Scientist: The target is Redoxin, with this sequence: MSSLFRRNATKASRTPQTSKAPQTPTAPQDRHVTLIRKPGCHLCDDAQAVIEKVCGDLGVPWEKKDITQDPQLHDQYWEQIPVVLVDGEQHTFWRVNEERLRKALTE

The starting minibinder is: SPVYRELDRFIRQARMLIREMQKYRGVDPPTREAIKHSRNALRMMQRTKAAGASDQRVDDLLDRVAEFMQAVIARYESIIRRWRRRKGRPPNQ

Computed backbone of the complex, before any changes:
Amino acid sequence: MSSLFRRNATKASRTPQTSKAPQTPTAPQDRHVTLIRKPGCHLCDDAQAVIEKVCGDLGVPWEKKDITQDPQLHDQYWEQIPVVLVDGEQHTFWRVNEERLRKALTE
Amino acid sequence: SPVYRELDRFIRQARMLIREMQKYRGVDPPTREAIKHSRNALRMMQRTKAAGASDQRVDDLLDRVAEFMQAVIARYESIIRRWRRRKGRPPNQ
Repeated sequence: MSSLFRRNATKASRTPQTSKAPQTPTAPQDRHVTLIRKPGCHLCDDAQAVIEKVCGDLGVPWEKKDITQDPQLHDQYWEQIPVVLVDGEQHTFWRVNEERLRKALTE
Repeated sequence: SPVYRELDRFIRQARMLIREMQKYRGVDPPTREAIKHSRNALRMMQRTKAAGASDQRVDDLLDRVAEFMQAVIARYESIIRRWRRRKGRPPNQ
């Protein structure tokens, strides 16, 4: 069971790649986090708890959107929920890592 | 490519896991949710493969699938352990 879905060892040889990174940090109140979710979703609850902690710590405003209330959101995201957007761009989906979210909001 | 061979392996593992979890469908609402989420992950992997996505895009997807499916497996094993504790024995086949 624990051996399922293990990434290949060759991934460990990867050099950290510099992605496009903002050169100027944006003030926390100018940042925005959106959680795209639905009711009755345990993974969405887990993601929301991480967002509440990180955004609360950093003073970043955040909101949640319910895909059952918006057909366009449903069509776009229903397989990926929960989805986290940072400043309107998709940051991650399914699971939210606290450290990675902090980096995305403070860079 | 190596990442596509890994994608194929993840697809096979997802199908196997979904099949095993179906044996316990209805035991607990979280089991139904785990099956639903695993099917969504499987569909996304199959579509990504069919679209011929770049190796980088497949690699990023596999990172997300790995993290996600480890959580699903942990929940599934917890549910089965709880079932056995309540019933004292595995379900009859």

Colleague: Every structure and effect on binding here comes from computational prediction, not from measurement.

Scientist: What happens on swapping glutamate 77 to aspartate, in the binder's third helix?

Colleague: It is about as good a predicted binder as the start, which remains the baseline. Glu77 rests against the target's Met1, while the shorter aspartate holds no steady contact, so that touch seems to matter little.

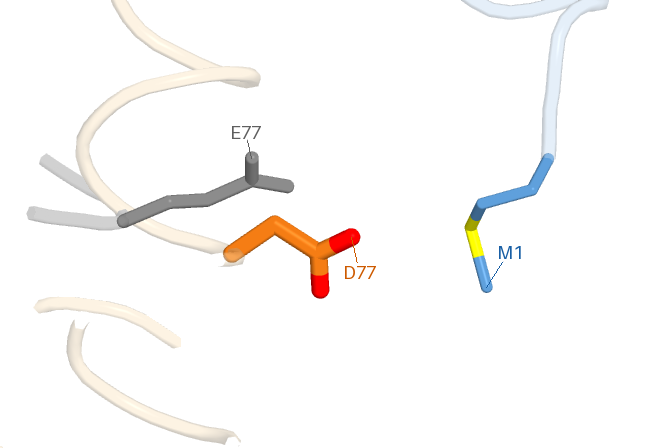
Glutamate 77 to aspartate near the target's Met1, with the old side chain gray, the new one orange and target residues blue. Throughout, dashed lines are the polar contacts of just the one model drawn; the text follows the consensus of the predictions, so the two can differ.

Scientist: And aspartate 59 to tyrosine, in the same helix?

Colleague: Predicted binding is essentially unchanged, so Asp59 stays. Tyrosine gives up salt bridges to the target's Arg7, Lys11 and Arg14, but keeps the backbone hydrogen bond to Arg7 and packs against that residue. Binder Pro30 also meets target His42. The new packing may offset the lost charge pairs.

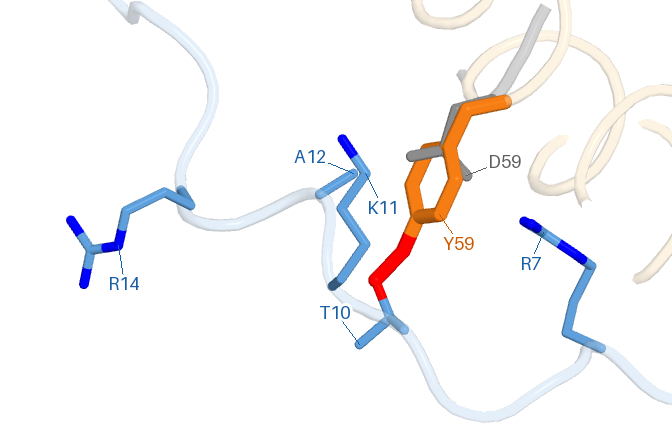
Aspartate 59 to tyrosine, with the target's Arg7, Lys11 and Arg14.

Scientist: How about glutamate 33 to histidine, in the second helix?

Colleague: That makes a poorer predicted binder, and it is set aside. Glu33 only grazes the target's His42, yet with histidine the binder cannot be placed confidently. So light a contact doesn't readily explain the result.

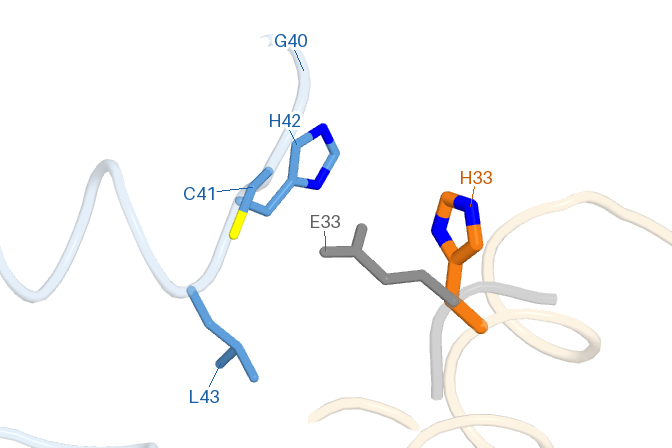
Glutamate 33 to histidine, beside the target's Cys41, His42 and Leu43.

Scientist: What does arginine 64 to glutamine do in the third helix?

Colleague: This variant is also a poorer predicted binder, so Arg64 stays. Arginine lies against the target's Phe93, though near the like charge of target Arg100. Glutamine leaves the binding arrangement uncertain, suggesting that the packing is worth more than relief from repulsion.

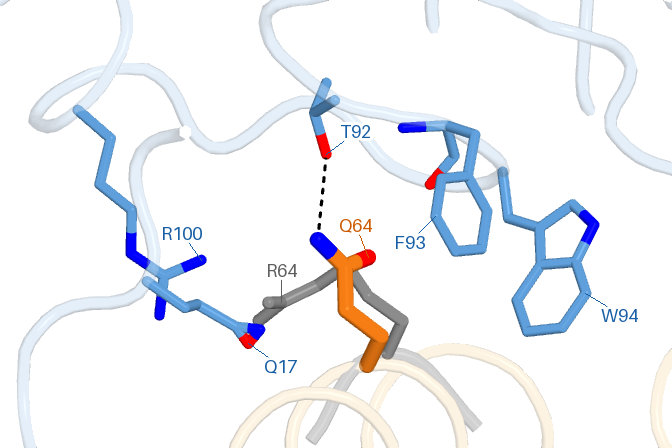
Arginine 64 to glutamine, with the target's Phe93, Trp94 and Arg100.

Scientist: In the first helix, what about phenylalanine 10 to aspartate?

Colleague: It gives a far better predicted binder and becomes the baseline. Phenylalanine contacts the target's Phe5, Arg6 and Arg7, whereas aspartate touches only Phe5. Binder Leu17 now reaches Phe5 too, and binder Glu6 stops packing against Arg7. A small acidic residue plausibly suits this arginine-rich stretch better than a bulky ring, although Asp10 shows no salt bridge.

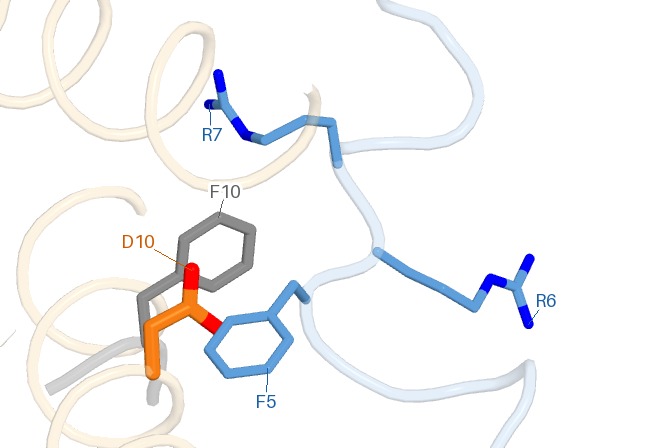
Phenylalanine 10 to aspartate, alongside the target's Phe5, Arg6 and Arg7.

Scientist: Suppose we then swap aspartate 10 to asparagine?

Colleague: The result is a far poorer predicted binder, so Asp10 is kept. Asparagine still touches the target's Phe5, but binder Leu17 loses that contact and binder Arg9 loses its hydrogen bond to the backbone of target Arg6. Since asparagine is similar in size but neutral, charge is probably what favors aspartate over both alternatives.

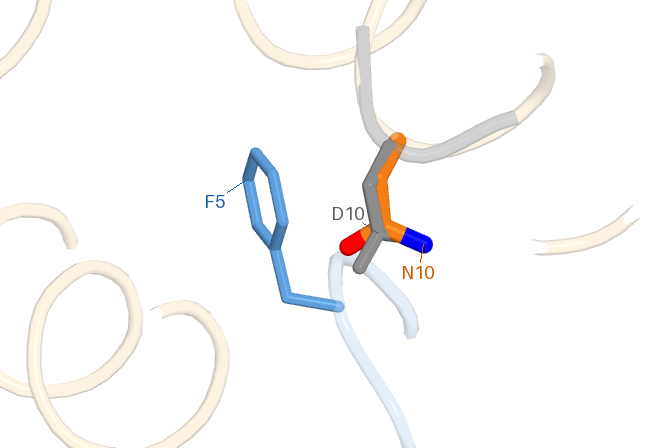
Aspartate 10 to asparagine, next to the target's Phe5.

Scientist: What comes of arginine 89 to leucine, in the binder's tail loop?

Colleague: A much poorer predicted binder, which is dropped. Neither residue holds a steady target contact, so there is no direct explanation. Elsewhere, binder Leu17 and Met44 part from target Phe5 and Phe93 respectively, and binder Glu33 loses a hydrogen bond to the backbone of target His42.

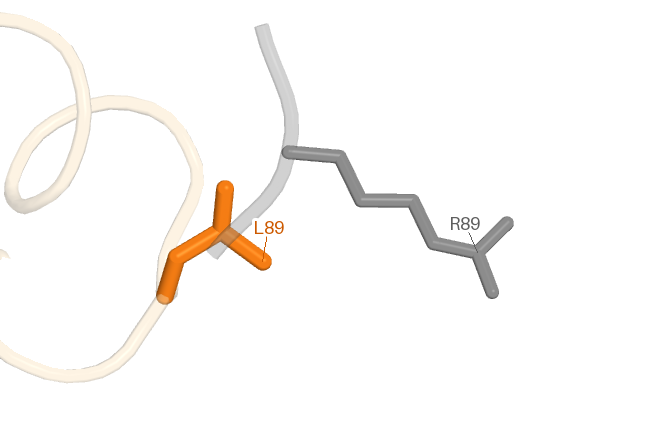
Arginine 89 to leucine, with the old binder laid onto the new pose and no target residue close enough to draw.

Scientist: And glutamate 67 to asparagine, in the third helix?

Colleague: It is a far poorer predicted binder, and the baseline stands. Both residues pack against the target's Arg95, but only glutamate forms a salt bridge with its Arg100. The bridge from binder Asp63 to target Lys11 also goes. Losing these charge pairs is a likely cause.

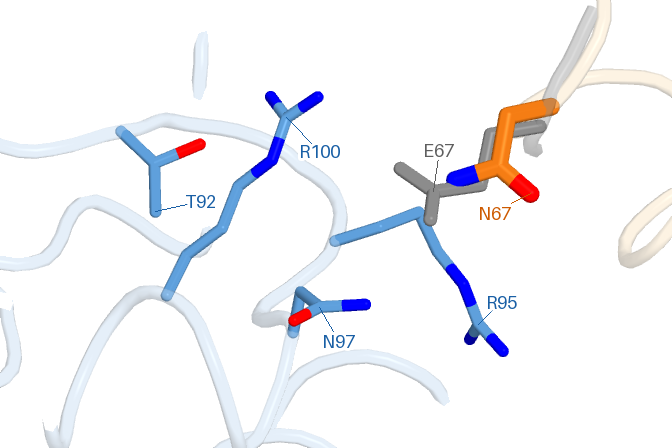
Glutamate 67 to asparagine, with the target's Arg95 and Arg100.

Scientist: How does methionine 16 to glutamate fare in the first helix?

Colleague: As a predicted binder it is much poorer, so Met16 remains. Methionine sits against the target's Leu4, while glutamate finds no lasting partner. A charged group is presumably a bad match for that nonpolar side chain.

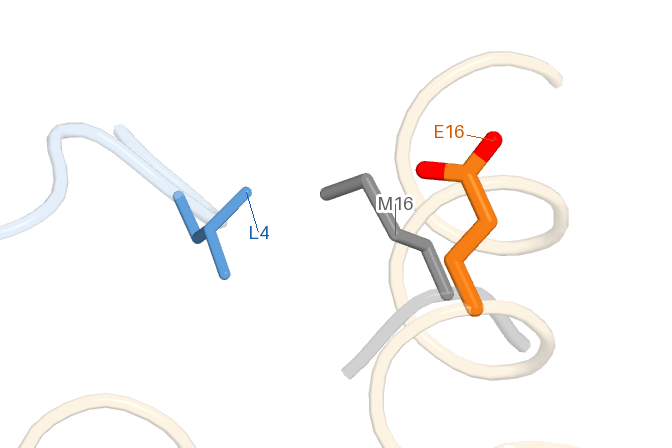
Methionine 16 to glutamate, near the target's Leu4.

Scientist: One turn back, what about glutamine 13 to tryptophan?

Colleague: That swap yields a far poorer predicted binder and isn't kept. Gln13 fits against the target's Leu4 and Phe5 and hydrogen bonds to the Phe5 backbone. With tryptophan, no reliable complex emerges. The large ring probably cannot reproduce the slim amide's fit and bond.

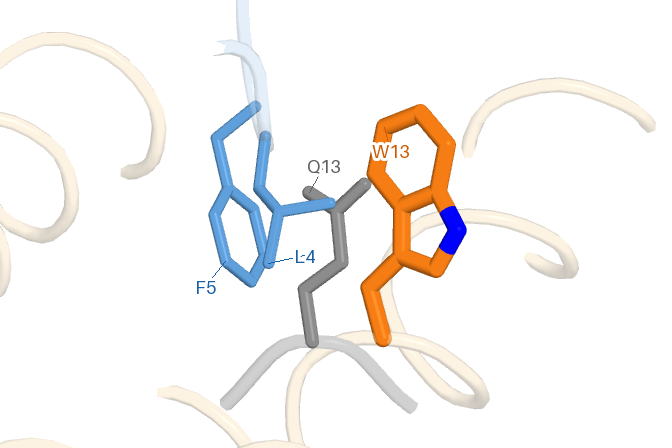
Glutamine 13 to tryptophan, with the target's Leu4 and Phe5.

Scientist: And next door, alanine 14 to tyrosine?

Colleague: Again the predicted binder is far poorer, and Ala14 stays. Its methyl group touches the target's Phe5, and the tyrosine variant has no dependable placement. The likely reason is that tyrosine fills space Phe5 needs.

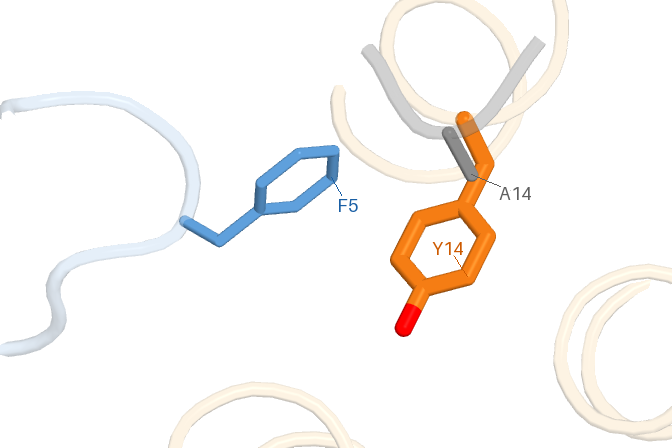
Alanine 14 to tyrosine, beside the target's Phe5.

Scientist: What follows from asparagine 40 to serine, in the second helix?

Colleague: A much poorer predicted binder, so the baseline holds. Asparagine brushes the target's Trp78 and Glu79, while serine brushes its Trp94. Those faint contacts explain little, but binder Glu33 also lets go of target His42, and binder Met44 of target Phe93. Asn40 may help seat this helix.

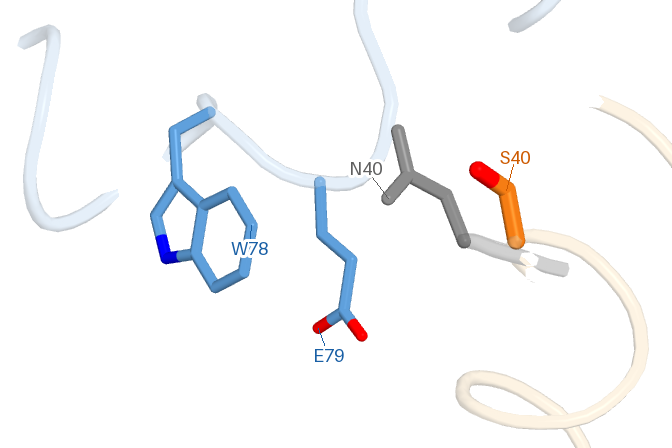
Asparagine 40 to serine, near the target's Trp78 and Glu79.

Scientist: How about tyrosine 76 to phenylalanine, in the third helix?

Colleague: This is a better predicted binder, and Phe76 joins Asp10 in the baseline. Either ring lies against the target's Met1, and binder Leu17 loses its contact with target Phe5. Removing the hydroxyl may suit the nonpolar methionine, but the contacts don't establish why it helps.

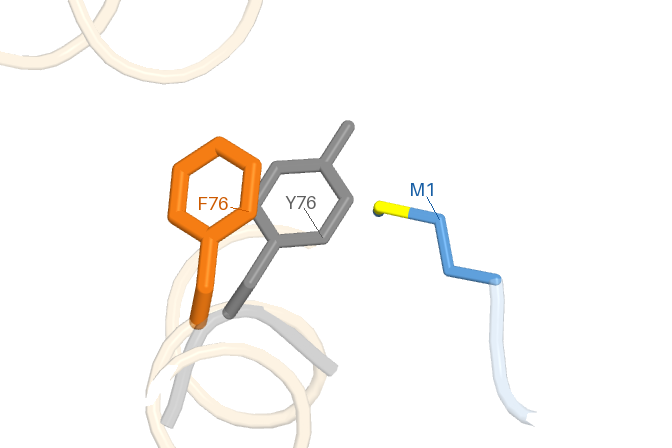
Tyrosine 76 to phenylalanine, with the target's Met1.

Scientist: On this baseline, what does arginine 89 to leucine do?

Colleague: It makes a poorer predicted binder, so Arg89 is retained. The loop position still has no stable target contact with either residue, though binder Asp63 stops packing against target Lys11. The effect appears to be indirect.

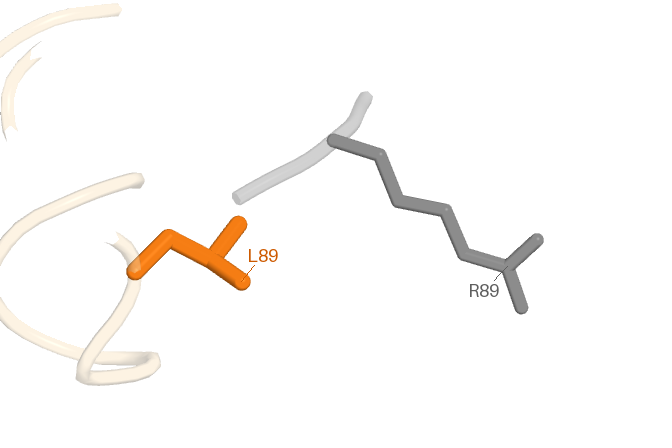
Arginine 89 to leucine, with the old binder overlaid on the new pose and no target residue within drawing range.

Scientist: And methionine 44 to glutamine, in the second helix?

Colleague: That variant is a far poorer predicted binder and is left behind. Met44 nestles among the target's Glu79, Gln80, Phe93 and Trp94, while glutamine only skims the last three. The lengths are similar, so the aromatic patch seems to want a nonpolar partner.

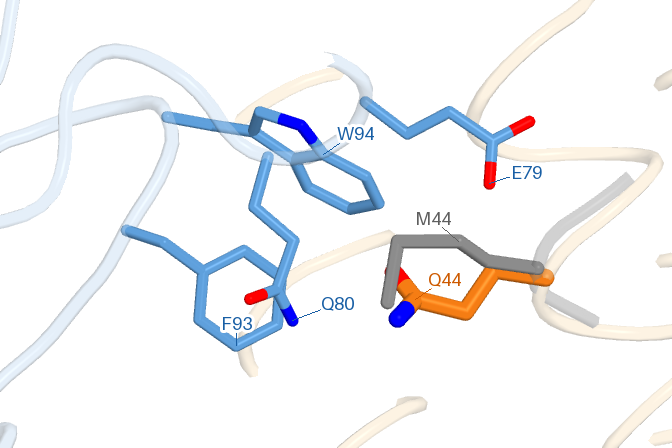
Methionine 44 to glutamine, among the target's Glu79, Gln80, Phe93 and Trp94.

Scientist: What about phenylalanine 68 to alanine, in the third helix?

Colleague: Alanine makes a much poorer predicted binder and isn't adopted. Phenylalanine spans the target's Leu43 and Trp94, while alanine reaches only Trp94. Binder Gln70 also loses its hydrogen bond to the backbone of target Phe5. Cutting a ring down to a methyl may leave a gap.

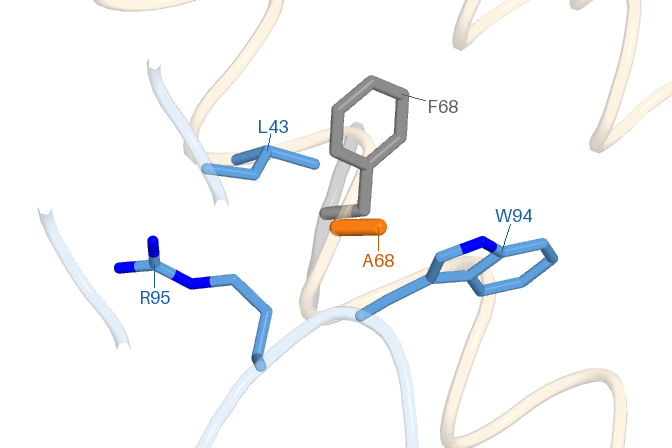
Phenylalanine 68 to alanine, with the target's Leu43, Trp94 and Arg95.

Scientist: Back in the second helix, how does glutamate 33 to tyrosine turn out?

Colleague: It is a far poorer predicted binder, so Glu33 stays. In this baseline, glutamate packs against the target's Cys41 and His42 and hydrogen bonds to both the backbone and side chain of His42. Tyrosine, like histidine earlier, leaves the binder without a trustworthy placement, suggesting that a flexible carboxylate fits here better than a ring.

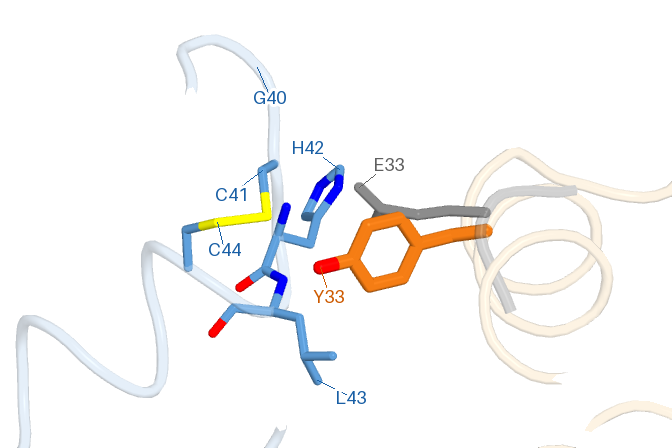
Glutamate 33 to tyrosine, with the variant laid onto the earlier design's pose near the target's Cys41, His42 and Leu43.

Scientist: And phenylalanine 68 to leucine?

Colleague: Leucine gives a better predicted binder and enters the baseline. It keeps the contact with target Trp94 and loses target Leu43, and binder Ala66 and Gln70 lose their contacts with target Phe5. Alanine also keeps Trp94 and loses Leu43, so the contacts alone don't separate the two. Perhaps leucine supplies nonpolar bulk that alanine lacks while fitting more easily than the ring.

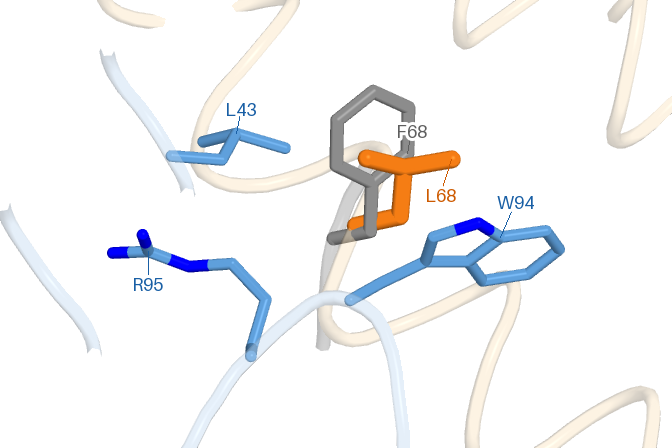
Phenylalanine 68 to leucine, with the target's Leu43, Trp94 and Arg95.

Scientist: Which variant is best overall?

Colleague: The one combining phenylalanine 10 to aspartate, tyrosine 76 to phenylalanine and phenylalanine 68 to leucine. It is a far better predicted binder than the start, with a confidently modelled interface.

Its sequence is: SPVYRELDRDIRQARMLIREMQKYRGVDPPTREAIKHSRNALRMMQRTKAAGASDQRVDDLLDRVAELMQAVIARFESIIRRWRRRKGRPPNQ

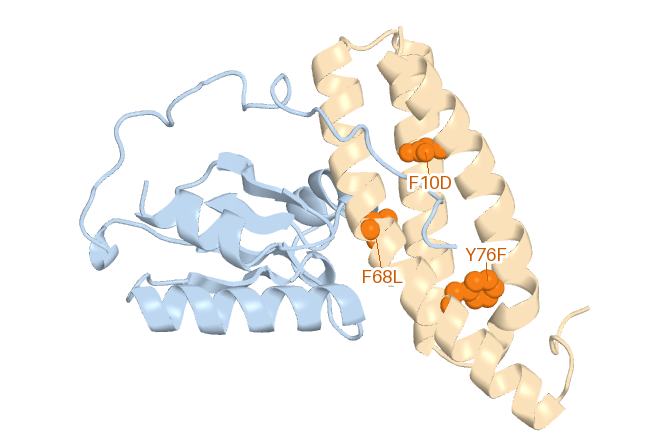
The whole final complex, with the target pale blue, the binder pale orange and side chains that differ from the start as orange spheres.

Scientist: So what does this target want from a binder?

Colleague: The predictions favor closely fitted packing at two patches. Around the target's Leu4 and Phe5, that means the binder's small acidic Asp10, hydrogen-bonding Gln13, tiny Ala14 and nonpolar Met16, with Met69 and Ile73 also in contact. Around the target's Phe93 and Trp94, it means the binder's nonpolar Met44, medium-sized Leu68 and long Arg64. At binder position 76, phenylalanine is preferred to tyrosine.

Polar contacts complete the modelled interface. Binder Glu33 hydrogen bonds to target His42, binder Glu67 pairs with target Arg100, and binder Asn40, Arg43 and Arg47 gather at target Glu79. Binder Asp59 and Asp63 meet the target's basic stretch from Arg7 to Arg14, although position 59 tolerates tyrosine.

In the binder, the predictions argue against rings at 10, 13, 14 and 33, trading the acids at 10 and 67 for asparagine, polar replacements for the methionines at 16 and 44, and very small residues at 40 and 68. They also favor keeping Arg89, even though it makes no steady contact with the target.